Researcher: What is the target?

Modeller: It is an RNA polymerase sigma-70 region 4 domain-containing protein, possibly just one domain of it. The site is a largely helical surface mixing hydrophobic and charged side chains.

Researcher: The target sequence is: MDFRQRLEELHTIGLLMASFEAELKKDRQLCSSLPSALANVEQAHLKRIEELQGQQQAMLDLISKLDNPTYRRLLLERYQNGRGWKEVADLIGYSLSNTYRLHKKALERLENINEQEAS

The starting design, a 94-residue minibinder, is: MSEKIRKRGKELKKEFKKNPDGALAQFLKSEMIRAGDDFEKVKSPELKKIFIESLKRKIKIYKFLLKNSRLSPILRKQLKALIKFLKVLVKELE

Predicted structure:
């Protein structure tokens, strides 16, 4: 999976997991008296959610390796929390223009860390 | 399974062949397979009601993702196609 695609998917994966945890809990209660075949299908669905969780955690671990706390906060607010650029700028205390500049630097640093670990 | 369901299923399978390797693409493909399998297994009125409500909640979730997530053009098409497929299942059961 492409590194930039993994980062862009982070928020969507989080939304899916939160939404489906709530719905799966309801489905399990409703399916508690149903045939085991439906329970097996639900377990296969949970297994895929767990795989998405693993990809999410791997990206979060990579971000945690940034030594610059501003870069870490910028990427988490943008990509995990799905905030707009104006919100990110307000949260990290920079102008919108400087936030875009910091974003580019943060991505370059993260990509370098990712390549170092692949080798 | 009705002709509508088969047609939408074919369209969705075709769409998933365009981006088979992404984690989200695989998740959406699994959602199609699960829904189709569950549809074939729903036999009692009680199970049918439960399944219809589950499908409607999933459609709501996927529409929310279309509005609130940054999706590639290919993933956006796949998600829209999945929503259409789930809507056909609901209509066939109601």
């Amino acid at each position: 999976m492409d590194f930039r695609q993994r980062l862009e998917e982070l928020h969507t994966i989080g939304l899916l997991m939160a939404s489906f945890e709530a719905e799966l809990k309801k489905d399990r209660q409703l399916c508690s008296s149903l045939p085991s075949a439906l329970a097996n299908v639900e377990q296969a669905h949970l297994k895929r959610i767990e795989e998405l969780q693993g990809q999410q955690q791997a990206m979060l671990d990579l971000i945690s390796k940034l030594d610059n706390p501003t870069y870490r906060r910028l990427l988490l607010e943008r990509y995990q929390n799905g905030r707009g650029w104006k919100e990110v700028a307000d949260l990290i205390g920079y102008s919108l223009s400087n936030t875009y500049r910091l974003h580019k630097k943060a991505l370059e640093r993260l990509e370098n860390i990712n390549e170092q670990e692949a080798s | 399974m009705s002709e509508k369901i088969r047609k939408r299923g074919k369209e969705l399978k075709k769409e998933f062949k365009k981006n088979p390797d992404g984690a989200l693409a695989q998740f959406l493909k699994s959602e199609m397979i699960r829904a189709g399998d569950d549809f074939e297994k729903v036999k009692s009125p009680e199970l049918k009601k439960i399944f219809i409500e589950s499908l409607k909640r999933k459609i709501k979730i996927y529409k929310f993702l279309l509005k609130n997530s940054r999706l590639s053009p290919i993933l956006r098409k796949q998600l829209k196609a999945l929503i259409k497929f789930l809507k056909v299942l609901v209509k066939e059961l109601e």

What kind of evidence do we have?

Modeller: Every structure, gain, loss and tie here is computed, not measured. The starting design has no reliably predicted placement on the target.

Researcher: The first trial swaps S54A, in binder helix 3. What happens?

Modeller: With no settled pose, S54 has no contacts to assign. The predicted effect is neutral and the placement stays uncertain, so the starting design remains.

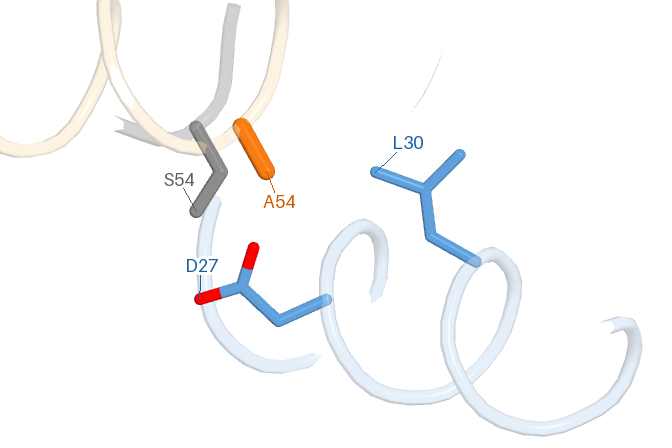
S54A near target D27 and L30, with old side chains gray, new ones orange and target residues blue. Dashes in these pictures mark polar contacts in a single prediction; some don't hold up in repeat predictions, and the text doesn't count them.

Researcher: What about R57S in helix 3, with S69A in a loop?

Modeller: Their contacts are likewise unknown. The pair ranks lower and is dropped. There is still no dependable pose to explain why.

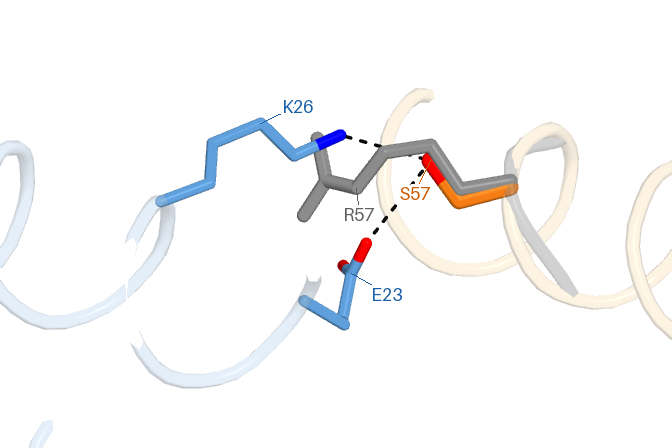
R57S near target E23 and K26, with the old binder laid onto the new pose.

Researcher: And G22S, in a loop, with A23N in helix 2?

Modeller: Neither old residue has a known partner. This variant outperforms the start in silico and becomes the best design so far. A pose emerges: binder S22 hydrogen-bonds to target E9, while N23 lies against target M1 and Q55, hydrogen-bonding to the latter. The added polar groups may fix the binder's position, though their contributions cannot be separated.

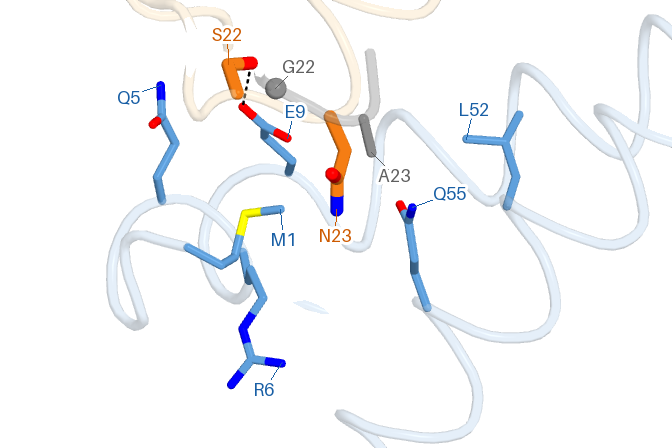
G22S and A23N near target M1, E9 and Q55.

Researcher: E53 in binder helix 3 only grazes target L30. How does E53R do?

Modeller: It ranks higher and is carried forward. R53 makes no lasting target contact, and binder I50 loses target L34, so the contacts don't explain the gain.

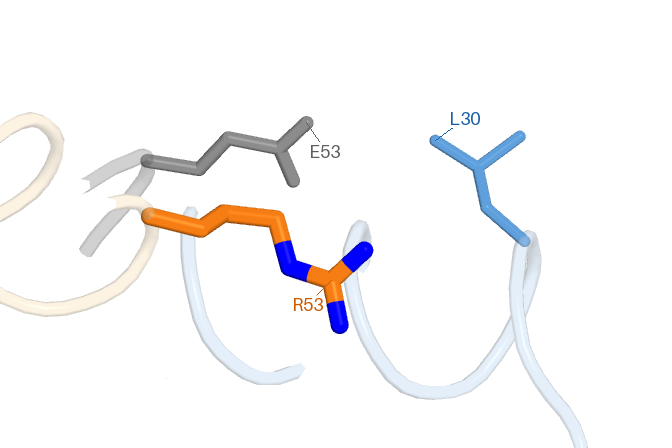
E53R near target L30.

Researcher: In that helix, R57 rests on target E23 and forms a salt bridge with D27, while I61 sits against target S19, F20 and E23. What do R57S and I61V do together?

Modeller: The predicted effect is negative, so both are discarded. S57 hydrogen-bonds to target E23 but lacks the salt bridge, and V61 keeps only S19 and F20. Binder S22 and R53 pick up target Q5 and L30, but this apparently cannot offset the shorter side chains.

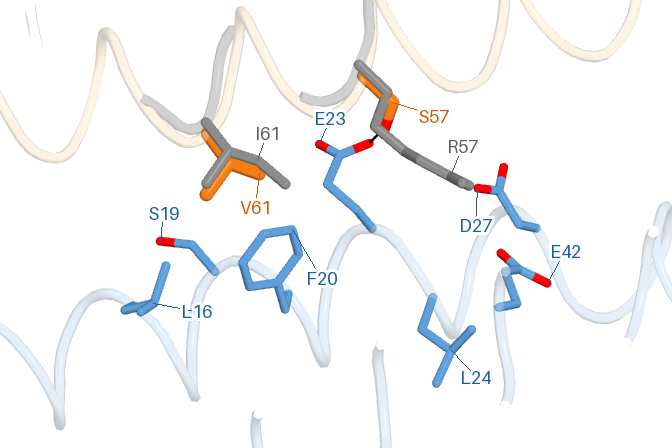
R57S and I61V near target S19, F20, E23 and D27.

Researcher: From those same contacts, what about R57Y with I61K?

Modeller: That ranks far lower, with no trustworthy pose, and is rejected. Tyrosine cannot form the salt bridge, and lysine brings a charge beside target F20. Either could be responsible.

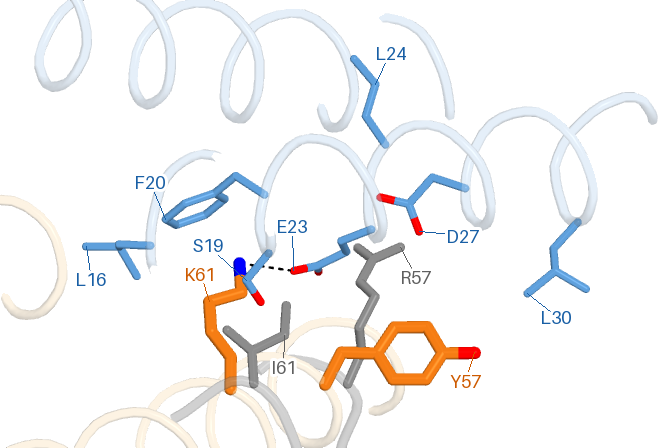
R57Y and I61K near target F20, E23 and D27.

Researcher: Binder loop residue D21 touches target M1, and E31 in helix 2 forms a salt bridge with target R48. How do D21E and E31G fare?

Modeller: They rank about level with the best design so far, which stays. E21 just brushes target M1, D2 and Q5, and G31 hardly reaches R48. Binder S69 gains a hydrogen bond to target T12, Y62 leaves target L16, and R34 moves away from R48's like charge. The salt bridge may be dispensable, or its loss offset.

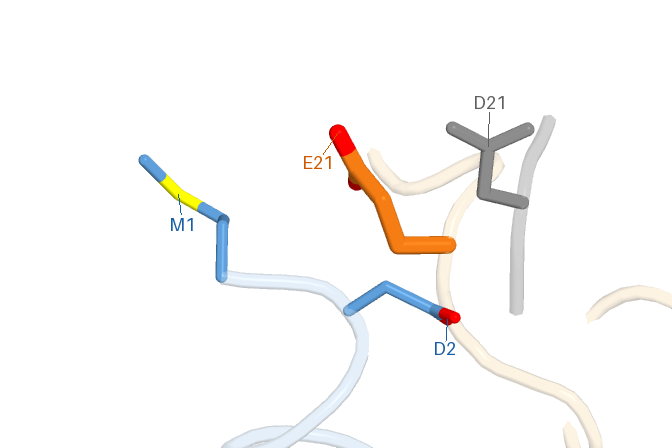
D21E near target M1 and D2.

Researcher: What if R57I alone replaces the arginine that meets target E23 and D27?

Modeller: It underperforms badly in silico, leaving the placement uncertain, and is dropped. This isolates position 57, suggesting that the acidic patch favors a long, positive side chain.

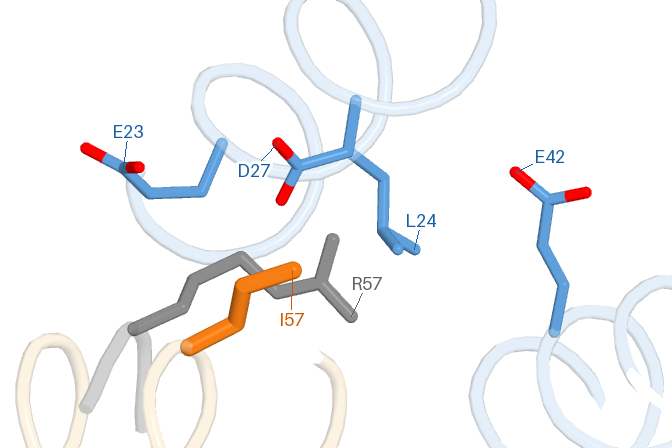
R57I near target E23, D27 and E42.

Researcher: Binder loop residue R70 hydrogen-bonds through its backbone to target T12, bonds to the backbone of target G82, and sits near the like charge of R78. What does R70E do?

Modeller: It ranks lower and is not kept. E70 has only faint contact with target T12 and R78, and binder L71 loses T12, although R34, E46 and L47 gain packing elsewhere. The lost hydrogen bonds probably matter more than the relieved repulsion.

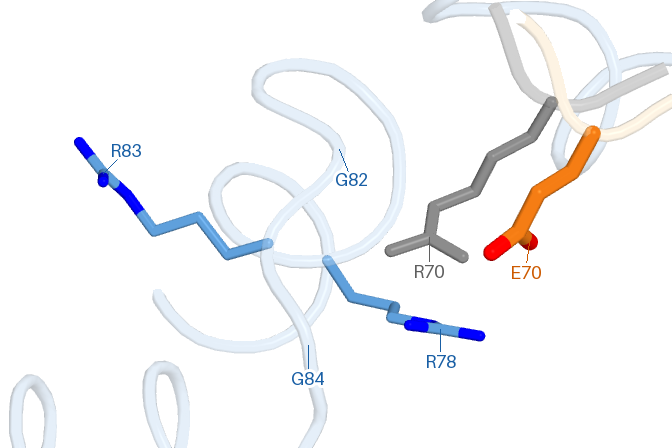
R70E near target R78 and G82.

Researcher: Back to binder D21, on target M1, and E31, paired with target R48. What about D21N with E31D?

Modeller: The predicted effect is positive, giving a new best design so far. N21 and D31 preserve those contacts, and binder S69 gains a hydrogen bond to target T12. That bond also appears in the neutral D21E and E31G trial, so it is unlikely to be the whole explanation. Neither swap can take sole credit.

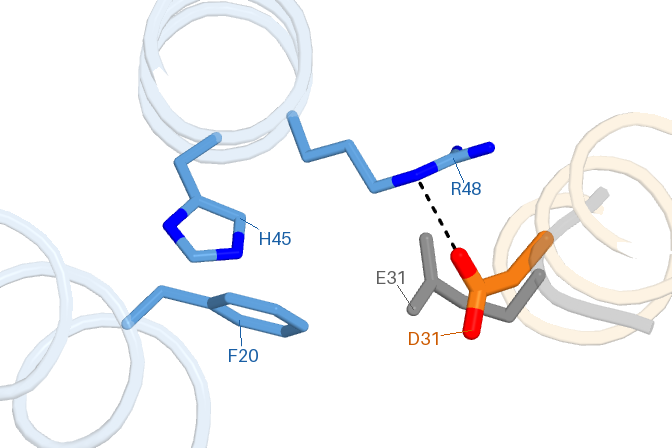
E31D near target H45 and R48.

Researcher: L75 in binder helix 4 leans on target E9. How does L75F compare?

Modeller: It underperforms in silico, so leucine stays. F75 shifts onto target T12, while binder L65 and S69 lose that residue and F64 loses target L15. Despite new contacts from binder L24, R57 and K58, the larger ring seems to displace useful neighbours.

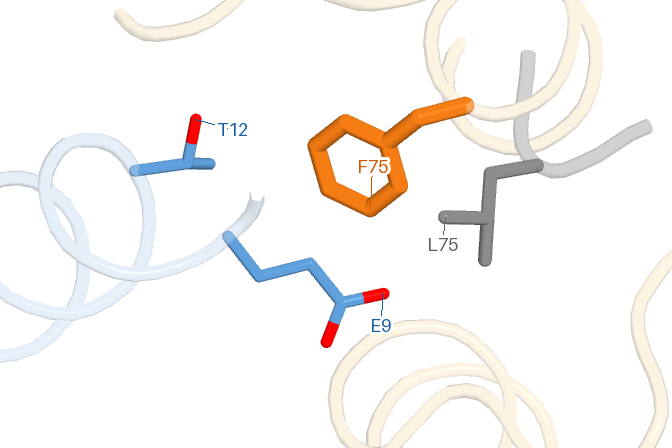
L75F near target E9 and T12.

Researcher: In helix 2, F27 nestles among target L16, F20, R48 and L52, and D31 pairs with R48. What comes of F27Y with D31S?

Modeller: The pair ranks lower and is set aside. Y27 trades target F20 for H45 and I49, S31 loses the salt bridge and only skims H45, and binder S30 loses its hydrogen bond to R48. A hydroxyl may suit this largely hydrophobic pocket poorly, but the swaps aren't tested separately.

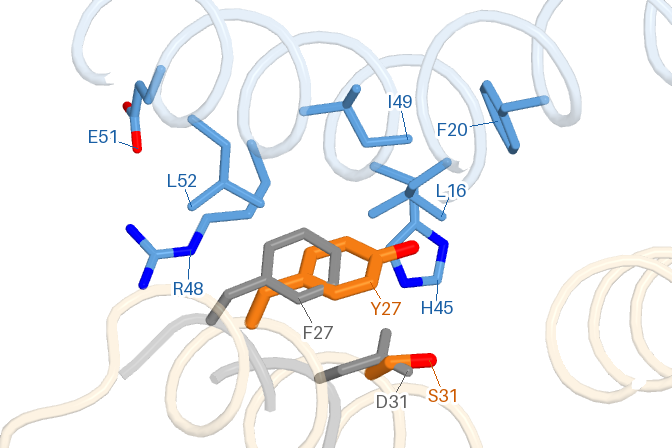
F27Y and D31S near target L16, F20, H45 and R48.

Researcher: L24, also in helix 2, packs against target T12 and hydrogen-bonds to E9 through its backbone. And L24E?

Modeller: The predicted effect is strongly negative, with no reliable pose, so it is rejected. The swap likely buries an acid next to target E9, which would repel it.

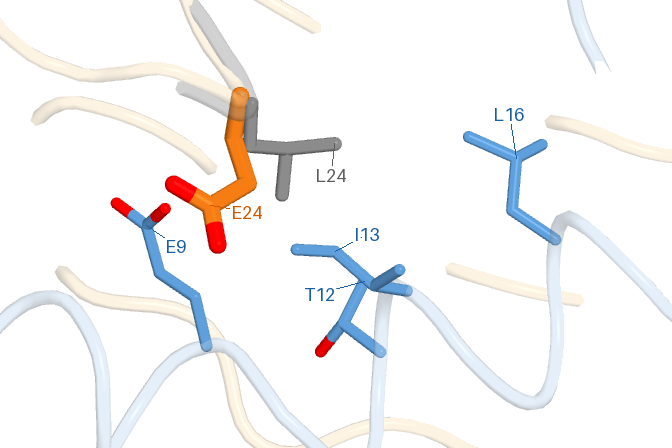
L24E near target E9 and T12, laid onto the earlier design's pose.

Researcher: Binder S22 hydrogen-bonds to that same E9 from its loop. What does S22K give?

Modeller: It ranks far lower and loses its defined placement, so serine stays. Although lysine complements the charge, it may be too long to reproduce serine's close hydrogen bond.

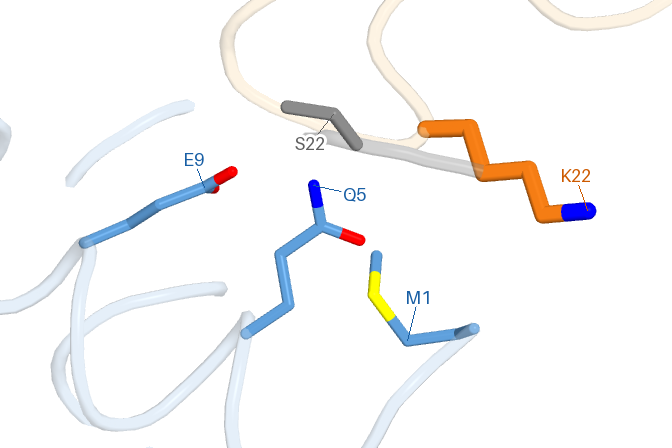
S22K near target Q5 and E9, laid onto the earlier design's pose.

Researcher: How about S22A with F27V, changing both that E9 partner and the ring beside target L16 and L52?

Modeller: They underperform by a wide margin in silico and are dropped. No convincing pose remains. Alanine lacks the hydroxyl and valine fills less of the pocket, so either or both could be the cause.

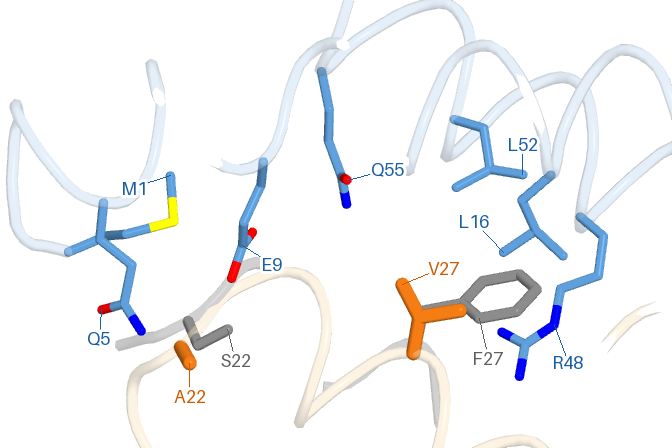
S22A and F27V near target E9, L16 and L52.

Researcher: What about I61F alone, where helix 3 meets target S19, F20 and E23?

Modeller: The predicted effect is sharply negative and the pose becomes uncertain, so isoleucine stays. Hydrophobicity alone seems insufficient here, and the ring probably doesn't fit.

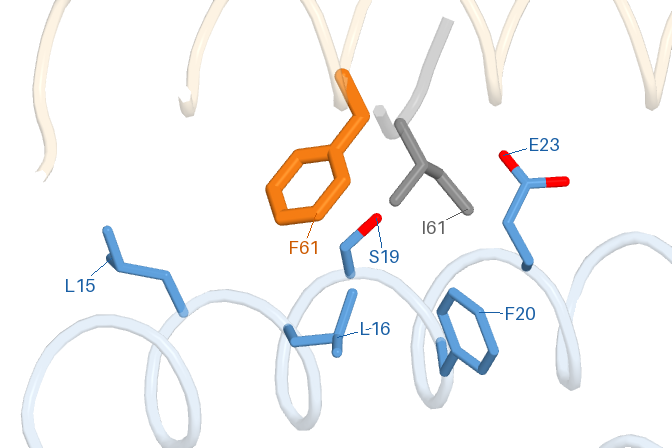
I61F near target S19, F20 and E23.

Researcher: D38 in binder helix 2 has no persistent target contact. How does D38E do?

Modeller: It ranks higher and is kept. E38 has no stable partner either. Elsewhere, binder S22 gains target Q5, N23 hydrogen-bonds to Q56 and F27 reaches H45, while S30 loses its bond to R48. Glutamate favors helices more than aspartate does, so the benefit may be indirect.

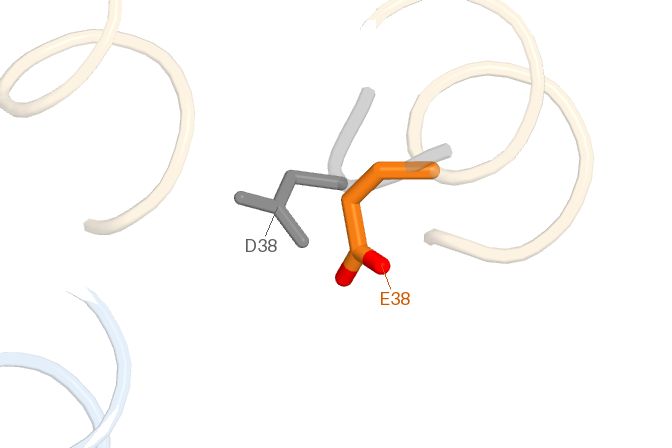
D38E, with no target residue close enough to draw.

Researcher: Which design is best overall?

Modeller: The one carrying D21N, G22S, A23N, E31D, D38E and E53R. It ranks far higher than the start and has a confidently predicted interface. Its sequence is: MSEKIRKRGKELKKEFKKNPNSNLAQFLKSDMIRAGDEFEKVKSPELKKIFIRSLKRKIKIYKFLLKNSRLSPILRKQLKALIKFLKVLVKELE

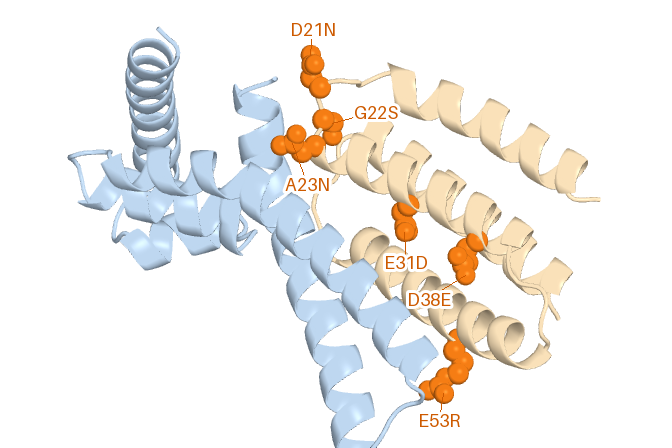
The final complex, with the target pale blue, the binder pale orange and side chains that differ from the start as orange spheres.

Researcher: So what does this target want from a binder?

Modeller: The predictions favor a closely fitted hydrophobic centre with polar edges. Binder F27 sits among target L16, I49 and L52, I61 meets S19 and F20, and L24, F64 and L65 cover the stretch from T12 to S19. At one edge, a small hydroxyl at binder position 22 bonds to target E9, and the N23 amide to Q56. At another, positive R57 pairs with target D27 and E42, and K60 with E23. Binder S69 bonds to target T12, and position 70 favors arginine over glutamate despite nearby target R78.

The predictions disfavor aromatic rings at binder positions 61 and 75, an acid at 24, lysine at 22 and loss of the arginine at 57. Shrinking F27 or adding a hydroxyl also looks unpromising, though those swaps appear only in pairs. Positions without direct contacts, such as 38 and 53, can still improve predicted binding.